User: The target is a DUF6974 domain-containing protein from Alphaproteobacteria: MSYNIFTFPSEAQMLLHIKLWEEHFPAMFEKLKEKGCTAYSYNQVWNSPGTFKTSVMYEYESPEAFKACQNVMKEFAAPLMGEIKATGAVIEASRNVIRHSARVS

The starting nanobody, numbered sequentially along its chain, is: QVQLVESGGGLVQPGGSLRLSCAASGSIFSEKDYGWYRQAPGKQRELVAHINVASLVIYADSVKGRFTISRDNAKNTVYLQMNSLKPEDTAVYYCNELPFVNPFDPYIDEKDVTSWGQGTQVTVSS

Modelled complex:
Amino acid sequence: MSYNIFTFPSEAQMLLHIKLWEEHFPAMFEKLKEKGCTAYSYNQVWNSPGTFKTSVMYEYESPEAFKACQNVMKEFAAPLMGEIKATGAVIEASRNVIRHSARVS
Amino acid sequence: QVQLVESGGGLVQPGGSLRLSCAASGSIFSEKDYGWYRQAPGKQRELVAHINVASLVIYADSVKGRFTISRDNAKNTVYLQMNSLKPEDTAVYYCNELPFVNPFDPYIDEKDVTSWGQGTQVTVSS
């Protein structure tokens, strides 16, 4: 499972990143799930006054699924590079082993 | 065929600043990612900073707030501005080139590096 935190220089750049994500990610996720991405969440951090942050979590069914999704993400990112650059994002990326989880069903 | 040439290393006092440069040739600079690694004597080489084709940046925890990576596509050059230098920053610094890393879920693996510079020494001592 991947967990990434994005930090932005301004509120406007954070809002741009949210807009880009919401506009493009549904189409990208349709292809990611074909390659074994099993879940994602994209979040705005609400309790950090004076800072501008978002986060994203991805779950993959296997290491091979993670690797296959890298290529899909590259394809989607290529035409968006200018807009992504405009966000000024600094990322803290992490890859995690899930030790415990539960869902209400 | 790809060549990466570092410059700007040297001796500096604690609290001082240096700017490293890495001039790239033999590849399409605007289509590649670049980074800086460092290796201190007796230690493993470690990632310092990474800059993606879209200028997304990633820093090691030990350098956040002090170092800034940047790129100039017009000059085919990557920079590492190092401020507030400490003795523990003493190392050989290596510029590297690697394939474009996606900005949505980036993973930087040293094994994916396609080219290394020869290194530039940075020494921080009183």
């Amino acid at each position: 499972m991947s967990y990434n935190i994005f930090t932005f220089p301004s509120e406007a750049q954070m809002l741009l990143h949210i807009k880009l994500w919401e506009e493009h990610f549904p189409a990208m996720f349709e292809k990611l799930k074909e390659k074994g991405c099993t879940a994602y969440s994209y979040n705005q951090v609400w309790n950090s006054p004076g800072t501008f942050k978002t986060s994203v979590m991805y779950e993959y069914e296997s290491p091979e699924a993670f690797k296959a999704c890298q290529n899909v993400m590259k394809e989607f990112a290529a035409p968006l590079m200018g807009e992504i650059k405009a966000t000024g994002a600094v990322i803290e990326a992490s890859r995690n082993v899930i030790r415990h989880s539960a869902r209400v069903s | 065929q790809v060549q990466l040439v570092e410059s700007g290393g040297g001796l500096v006092q604690p609290g001082g600043s240096l700017r490293l440069s890495c001039a790239a040739s033999g590849s399409i600079f605007s289509e590649k990612d670049y980074g800086w690694y460092r290796q201190a004597p007796g230690k493993q080489r470690e990632l310092v900073a990474h800059i993606n084709v879209a200028s997304l940046v990633i820093y090691a925890d030990s350098v956040k707030g002090r170092f800034t990576i940047s790129r100039d596509n017009a000059k085919n050059t990557v920079y590492l501005q190092m401020n507030s230098l400490k003795p523990e920053d003493t190392a050989v610094y290596y510029c590297n080139e690697l394939p474009f890393v996606n900005p949505f879920d980036p993973y930087i693996d040293e094994k994916d590096v396609t080219s290394w510079g020869q290194g530039t020494q940075v020494t921080v001592s009183s």

Advisor: All structures and outcomes here are computed rather than measured, so real binding may differ.

User: In the binder's CDR2, Ser55 grazes the target's Lys85 and Leu56 rests on its Ile91. Any binding penalty from S55E with L56E?

Advisor: None; the prediction is a gain, making this the best design so far. Glu55 forms a salt bridge with the target's Lys85, while Glu56 lies against its Ile84, Ala89 and Ile91. Binder Val57 adds a backbone hydrogen bond to target Ala89. Charge pairing and closer packing may both help.

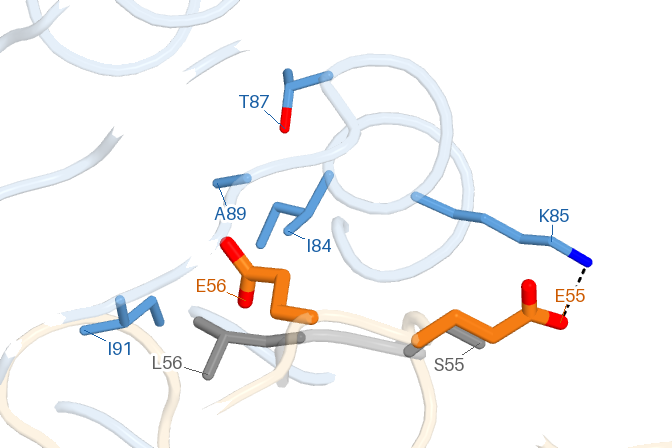
S55E and L56E beside target Ile84, Lys85, Ala89 and Ile91, with old side chains gray, new ones orange and target residues blue. Only one of the repeated predictions is pictured each time, with dashes for its possible hydrogen bonds; the text counts only contacts that most of the models share.

User: In CDR3, Asn102 hydrogen-bonds to target Gln70, and Asp105 to target Ser2, Asn4 and Tyr60. Does N102D with D105F improve on the best design so far?

Advisor: No, it is predicted to be far poorer, with no reliable binding pose. Phenylalanine cannot replace aspartate's side-chain hydrogen bonds, a plausible cause, though N102D may contribute.

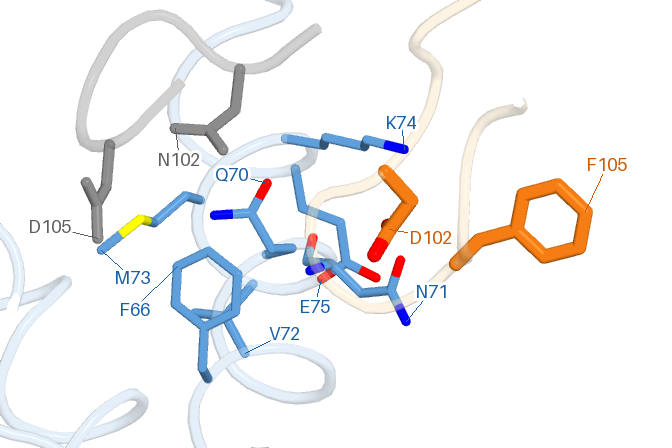
N102D and D105F overlaid on the earlier pose, near target Gln70, Met73 and Lys74.

User: My colleague expects weaker binding from V53I, E56Q and D105G. Val53 grazes target Met81, Glu56 touches target Ile84, Ala89 and Ile91, and Asp105 holds its hydrogen bonds. Is that so?

Advisor: Yes, the prediction agrees. Ile53 meets Met81 more fully, but Gln56 loses Ala89 and Gly105 makes only faint contact. Losing the aspartate's bonds probably outweighs the extra packing.

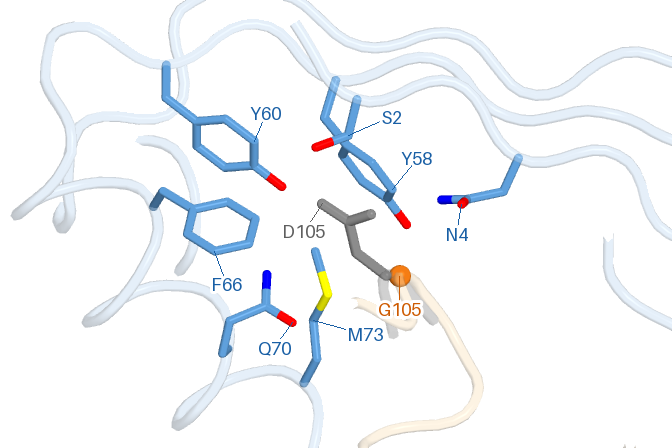
D105G near target Ser2, Asn4, Tyr58 and Tyr60.

User: Binder Val57 touches target Val90 and pairs its backbone with target Ala89 and Ile91; binder Ile58 leans on Ile91. Any cost to V57T with I58A?

Advisor: Yes, a large predicted penalty. The backbone bonds survive, but Thr57 loses Val90 and Ala58 hardly reaches Ile91. This target strand seems to need nonpolar cover as well as backbone pairing.

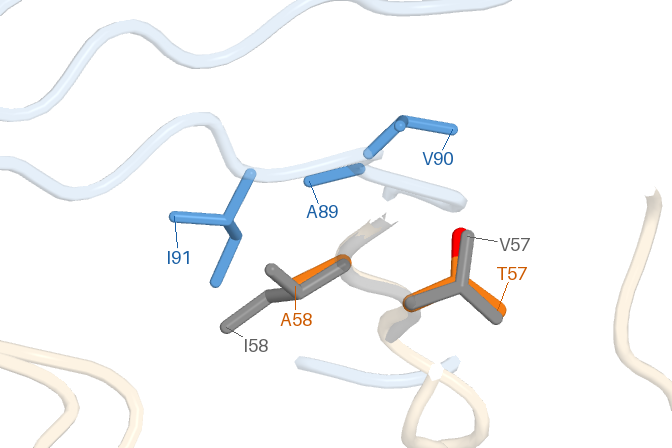
V57T and I58A alongside target Ala89, Val90 and Ile91.

User: Take those same residues plus Phe104, which sits among target Trp21, Met28, Met73, Phe76 and Ala77. Do V57M, I58M and F104H make a better binder?

Advisor: Yes, as modelled, and this becomes the best design so far. The methionines keep the strand contacts. His104 loses Phe76 but retains the rest of the pocket and a backbone bond to target Tyr58. Long, flexible nonpolar side chains may suit the strand, though the contacts don't clearly explain the gain.

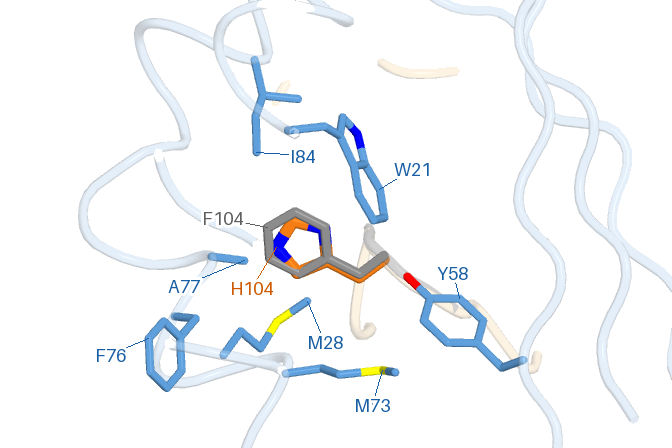
F104H among target Trp21, Met28, Met73, Phe76 and Ala77.

User: Binder Lys32 has no steady contact, Phe100 lies against target Lys74 and Met81, and His104 occupies the pocket. Is it true that K32Y, F100D and H104F weaken binding?

Advisor: No, predicted binding is comparable, so they are not kept. Asp100 forms a salt bridge with Lys74, Phe104 regains Phe76, and Tyr32 makes no lasting contact. Both binder residues 54 and 100 lose Met81, which may offset the gains.

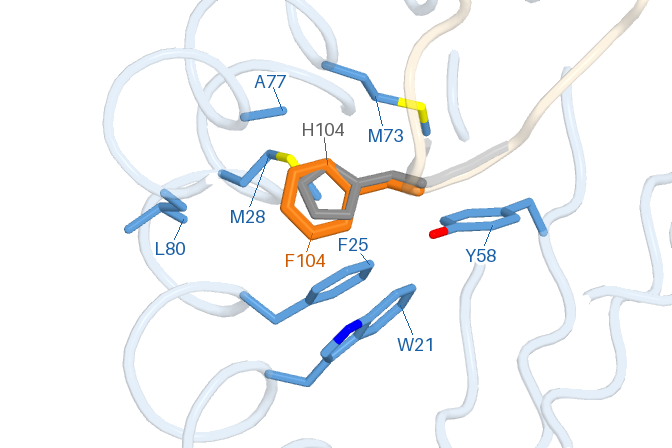
H104F among target Trp21, Met28, Met73 and Ala77.

User: Binder Val53 brushes target Met81, Ala54 nestles against target Met81, Ile84 and Lys85, and Pro103 touches target Ala77 and Met81. Any penalty from V53P, A54P and P103A?

Advisor: Yes, a heavy one is predicted, and no convincing complex emerges. Adjacent prolines could distort CDR2, while removing one could loosen CDR3.

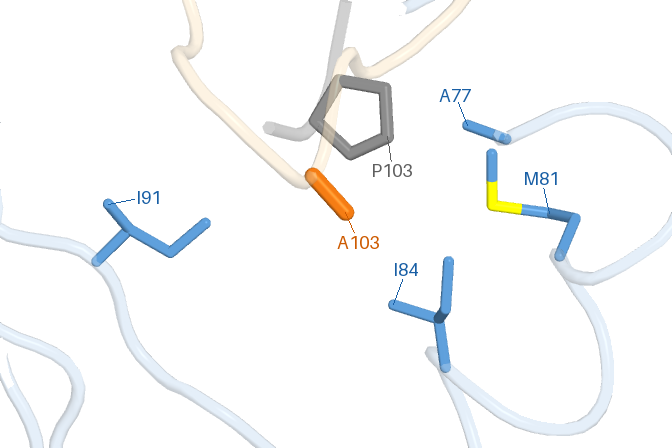
P103A near target Ala77, Met81, Ile84 and Ile91.

User: Binder Tyr59 touches target Val90, and Pro106 touches target Ile91. With Pro103 on the helix and His104 in the pocket, are Y59F, P103L, H104E and P106S an improvement?

Advisor: No, the variant is predicted to be much poorer and finds no dependable pose. Burying glutamate in an oily pocket is probably costly, as may be losing both prolines.

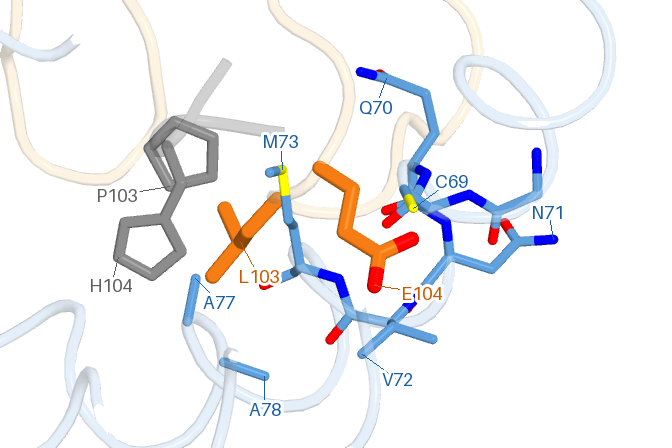
H104E and P103L overlaid on the earlier pose, near target Gln70, Met73 and Ala77.

User: Y59F, H104G, P106L and Y107M alter the contacts with target Val90, the pocket and Ile91, plus Tyr107's with target Phe66 and Arg95. Should I expect poorer binding?

Advisor: Yes, far poorer in the prediction, with the placement uncertain. Glycine would leave the pocket empty and methionine lacks tyrosine's flat ring, but neither effect is isolated.

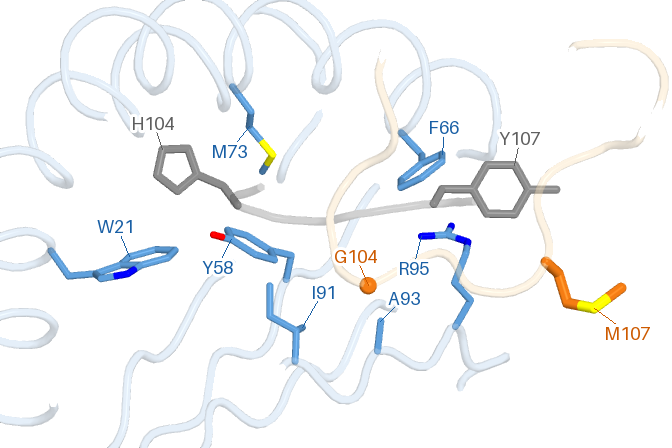
H104G and Y107M overlaid on the earlier pose, near target Trp21, Phe66, Met73 and Arg95.

User: Any cost to A54W, M58S, D105F and Y107W? The old residues meet the target's Met81 helix, Ile91, the polar site around Asn4, and Phe66, respectively.

Advisor: Yes, a steep predicted cost, with no trustworthy pose. The larger rings may crowd the interface, while serine offers Ile91 little cover and Asp105's side-chain bonds would vanish.

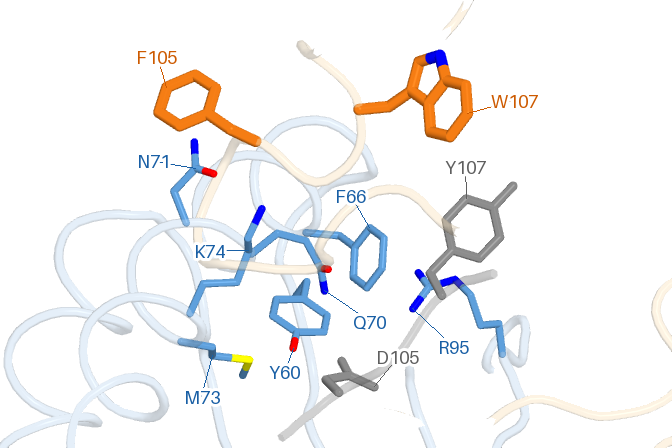
D105F and Y107W overlaid on the earlier pose, near target Tyr60, Phe66 and Arg95.

User: Phe100 lies on target Lys74 and Met81, Asp105 bonds to the polar site, and Pro106 rests on target Ile91. Do F100I, D105R and P106D beat the best design so far?

Advisor: No, they are predicted to fall far short, without a settled pose. Arginine likely fits poorly where a short hydrogen-bond acceptor sat, and Asp106 would put charge against a nonpolar side chain.

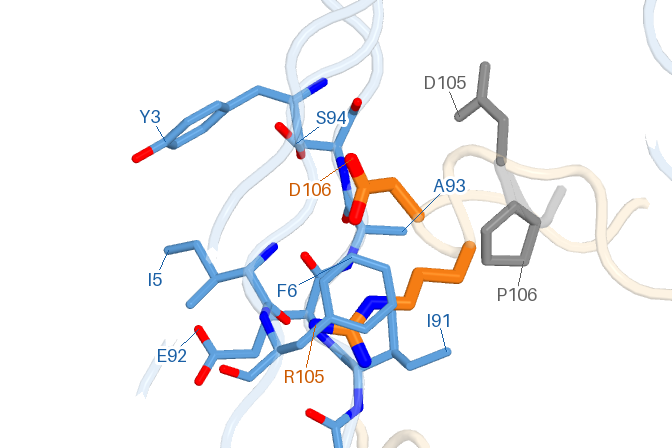
D105R and P106D overlaid on the earlier pose, near target Phe6, Ile91 and Glu92.

User: Ala54 touches target Met81, Ile84 and Lys85; Glu56 touches target Ile84, Ala89 and Ile91. Is my colleague justified in thinking A54G with E56Q binds less well?

Advisor: Yes, weaker binding is predicted. Gln56 keeps those contacts, but Gly54 only skims the helix. The missing methyl group is a likely cause, although the lost charge could matter too.

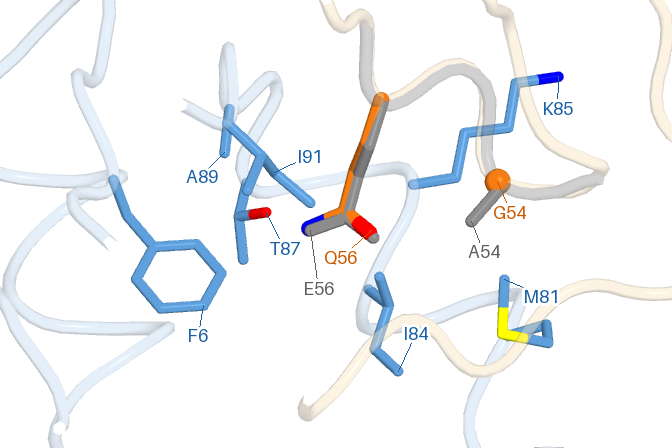
A54G and E56Q near target Met81, Ile84, Lys85 and Ile91.

User: Any penalty from A54N with M57T, replacing that same alanine and the methionine on target Val90?

Advisor: Yes, a large one is computed, and the pose is unreliable. Both put polar groups against largely nonpolar surfaces, and Thr57 already lost Val90 in an earlier variant.

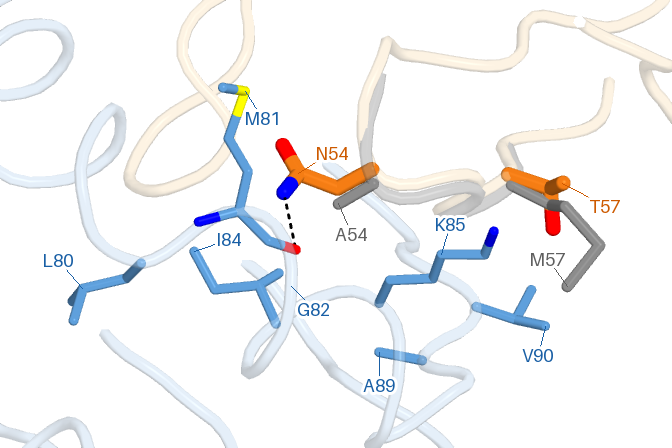
A54N and M57T near target Met81, Ile84, Ala89 and Val90.

User: Binder Leu98 and Pro99 have no steady contacts, Phe100 touches target Lys74 and Met81, and His104 sits in the pocket. Do L98R, P99E, F100D and H104F give a better binder?

Advisor: Yes, by prediction, and this is now the best design so far. Asp100 forms a salt bridge with Lys74, which Glu99 grazes, while Arg98 stays clear. Phe104 regains Phe76 and adds a backbone bond to target Asn4. F100D and H104F only broke even alongside K32Y, so the changes at 98 and 99 may help through loop shape or charge, or K32Y may have masked a benefit.

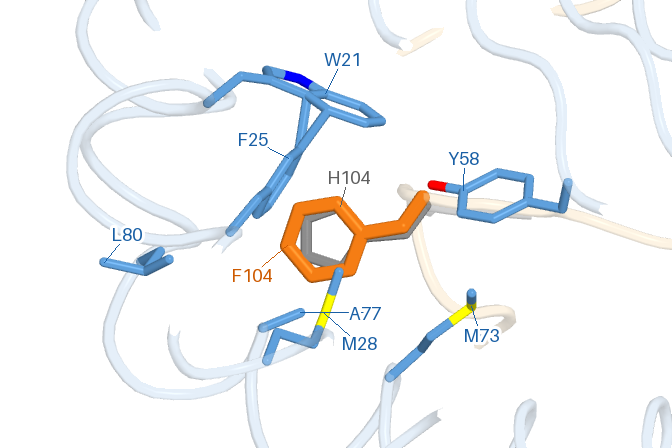
H104F in the pocket of target Trp21, Phe25, Met28 and Met73.

User: Phe104 fills that pocket, and Asp105 bonds to target Ser2, Asn4 and Tyr60. Is it true that F104H with D105T binds more poorly?

Advisor: Yes, much more poorly in the prediction, with no credible pose. Histidine was tolerated earlier, so suspicion falls on Thr105, which is uncharged and has less reach than aspartate.

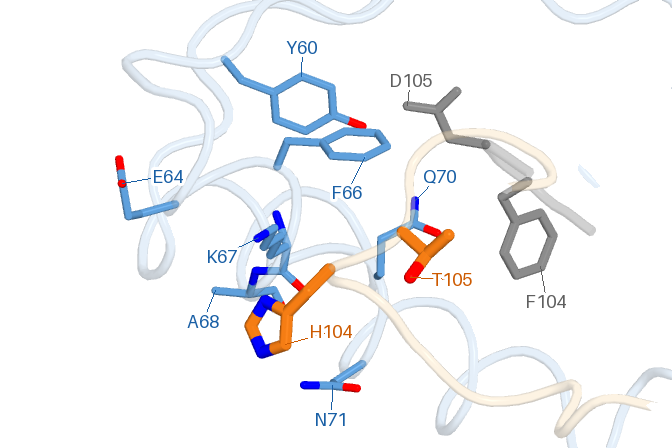
F104H and D105T overlaid on the earlier pose, near target Tyr60, Phe66 and Gln70.

User: Met57 covers target Val90, Asn102 bonds to target Gln70, and Phe104 and Asp105 hold the pocket and polar site. Any cost to M57L, N102R, F104W and D105Y?

Advisor: Yes, a severe predicted penalty, with no well-defined pose. The enlarged CDR3 side chains probably overcrowd the site, and the aspartate is lost again.

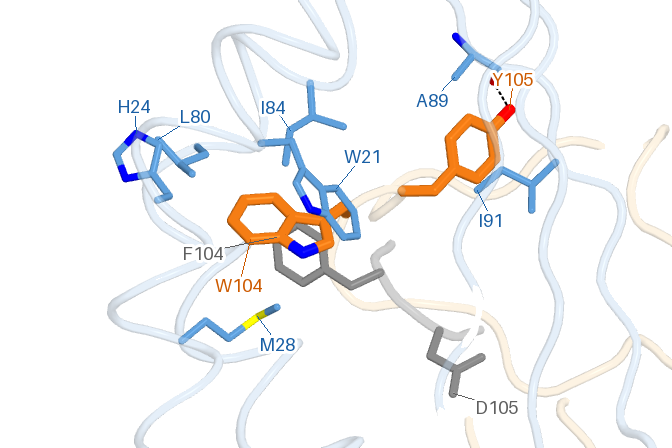
F104W and D105Y near target Trp21, Met28, Leu80 and Ile84.

User: Which design comes out best overall?

Advisor: The one carrying S55E, L56E, V57M, I58M, L98R, P99E and F100D, with Phe104 restored. It is predicted to bind far better than the start, with a confidently modelled interface: QVQLVESGGGLVQPGGSLRLSCAASGSIFSEKDYGWYRQAPGKQRELVAHINVAEEMMYADSVKGRFTISRDNAKNTVYLQMNSLKPEDTAVYYCNEREDVNPFDPYIDEKDVTSWGQGTQVTVSS

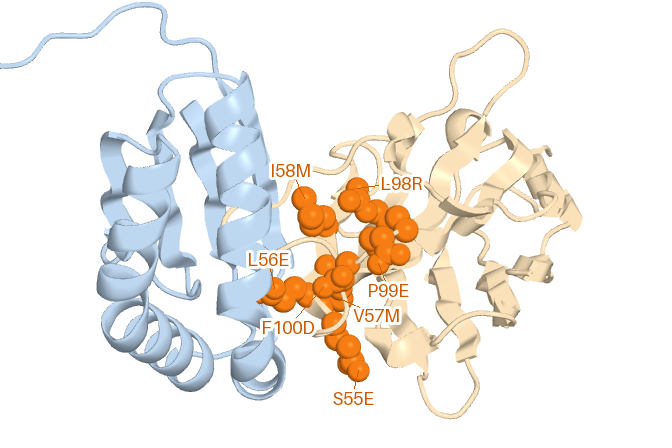
The final complex, target pale blue and binder pale orange, with side chains that differ from the start as orange spheres.

User: What does this target want from a binder?

Advisor: The predictions favor a CDR3 with phenylalanine or histidine at 104, in the pocket around target Trp21 and Met73, and aspartate at 105, bonding to target Ser2, Asn4 and Tyr60. Every variant replacing Asp105 fares worse, though always with other substitutions present. The favored designs also keep Asn102, Pro103, Pro106 and Tyr107.

In CDR2, they favor a small Ala54 against the helix, backbone pairing with target Ala89 and Ile91, and nonpolar side chains such as methionine at 57 and 58. Glu56 also lies along that surface. Salt bridges complete the interface: binder Glu55, Asp100 and Lys64 pair with target Lys85, Lys74 and Glu92, respectively.

The predictions argue against emptying the pocket or putting an acid in it, replacing Asp105, changing Ala54, and using small or polar residues at 57 and 58.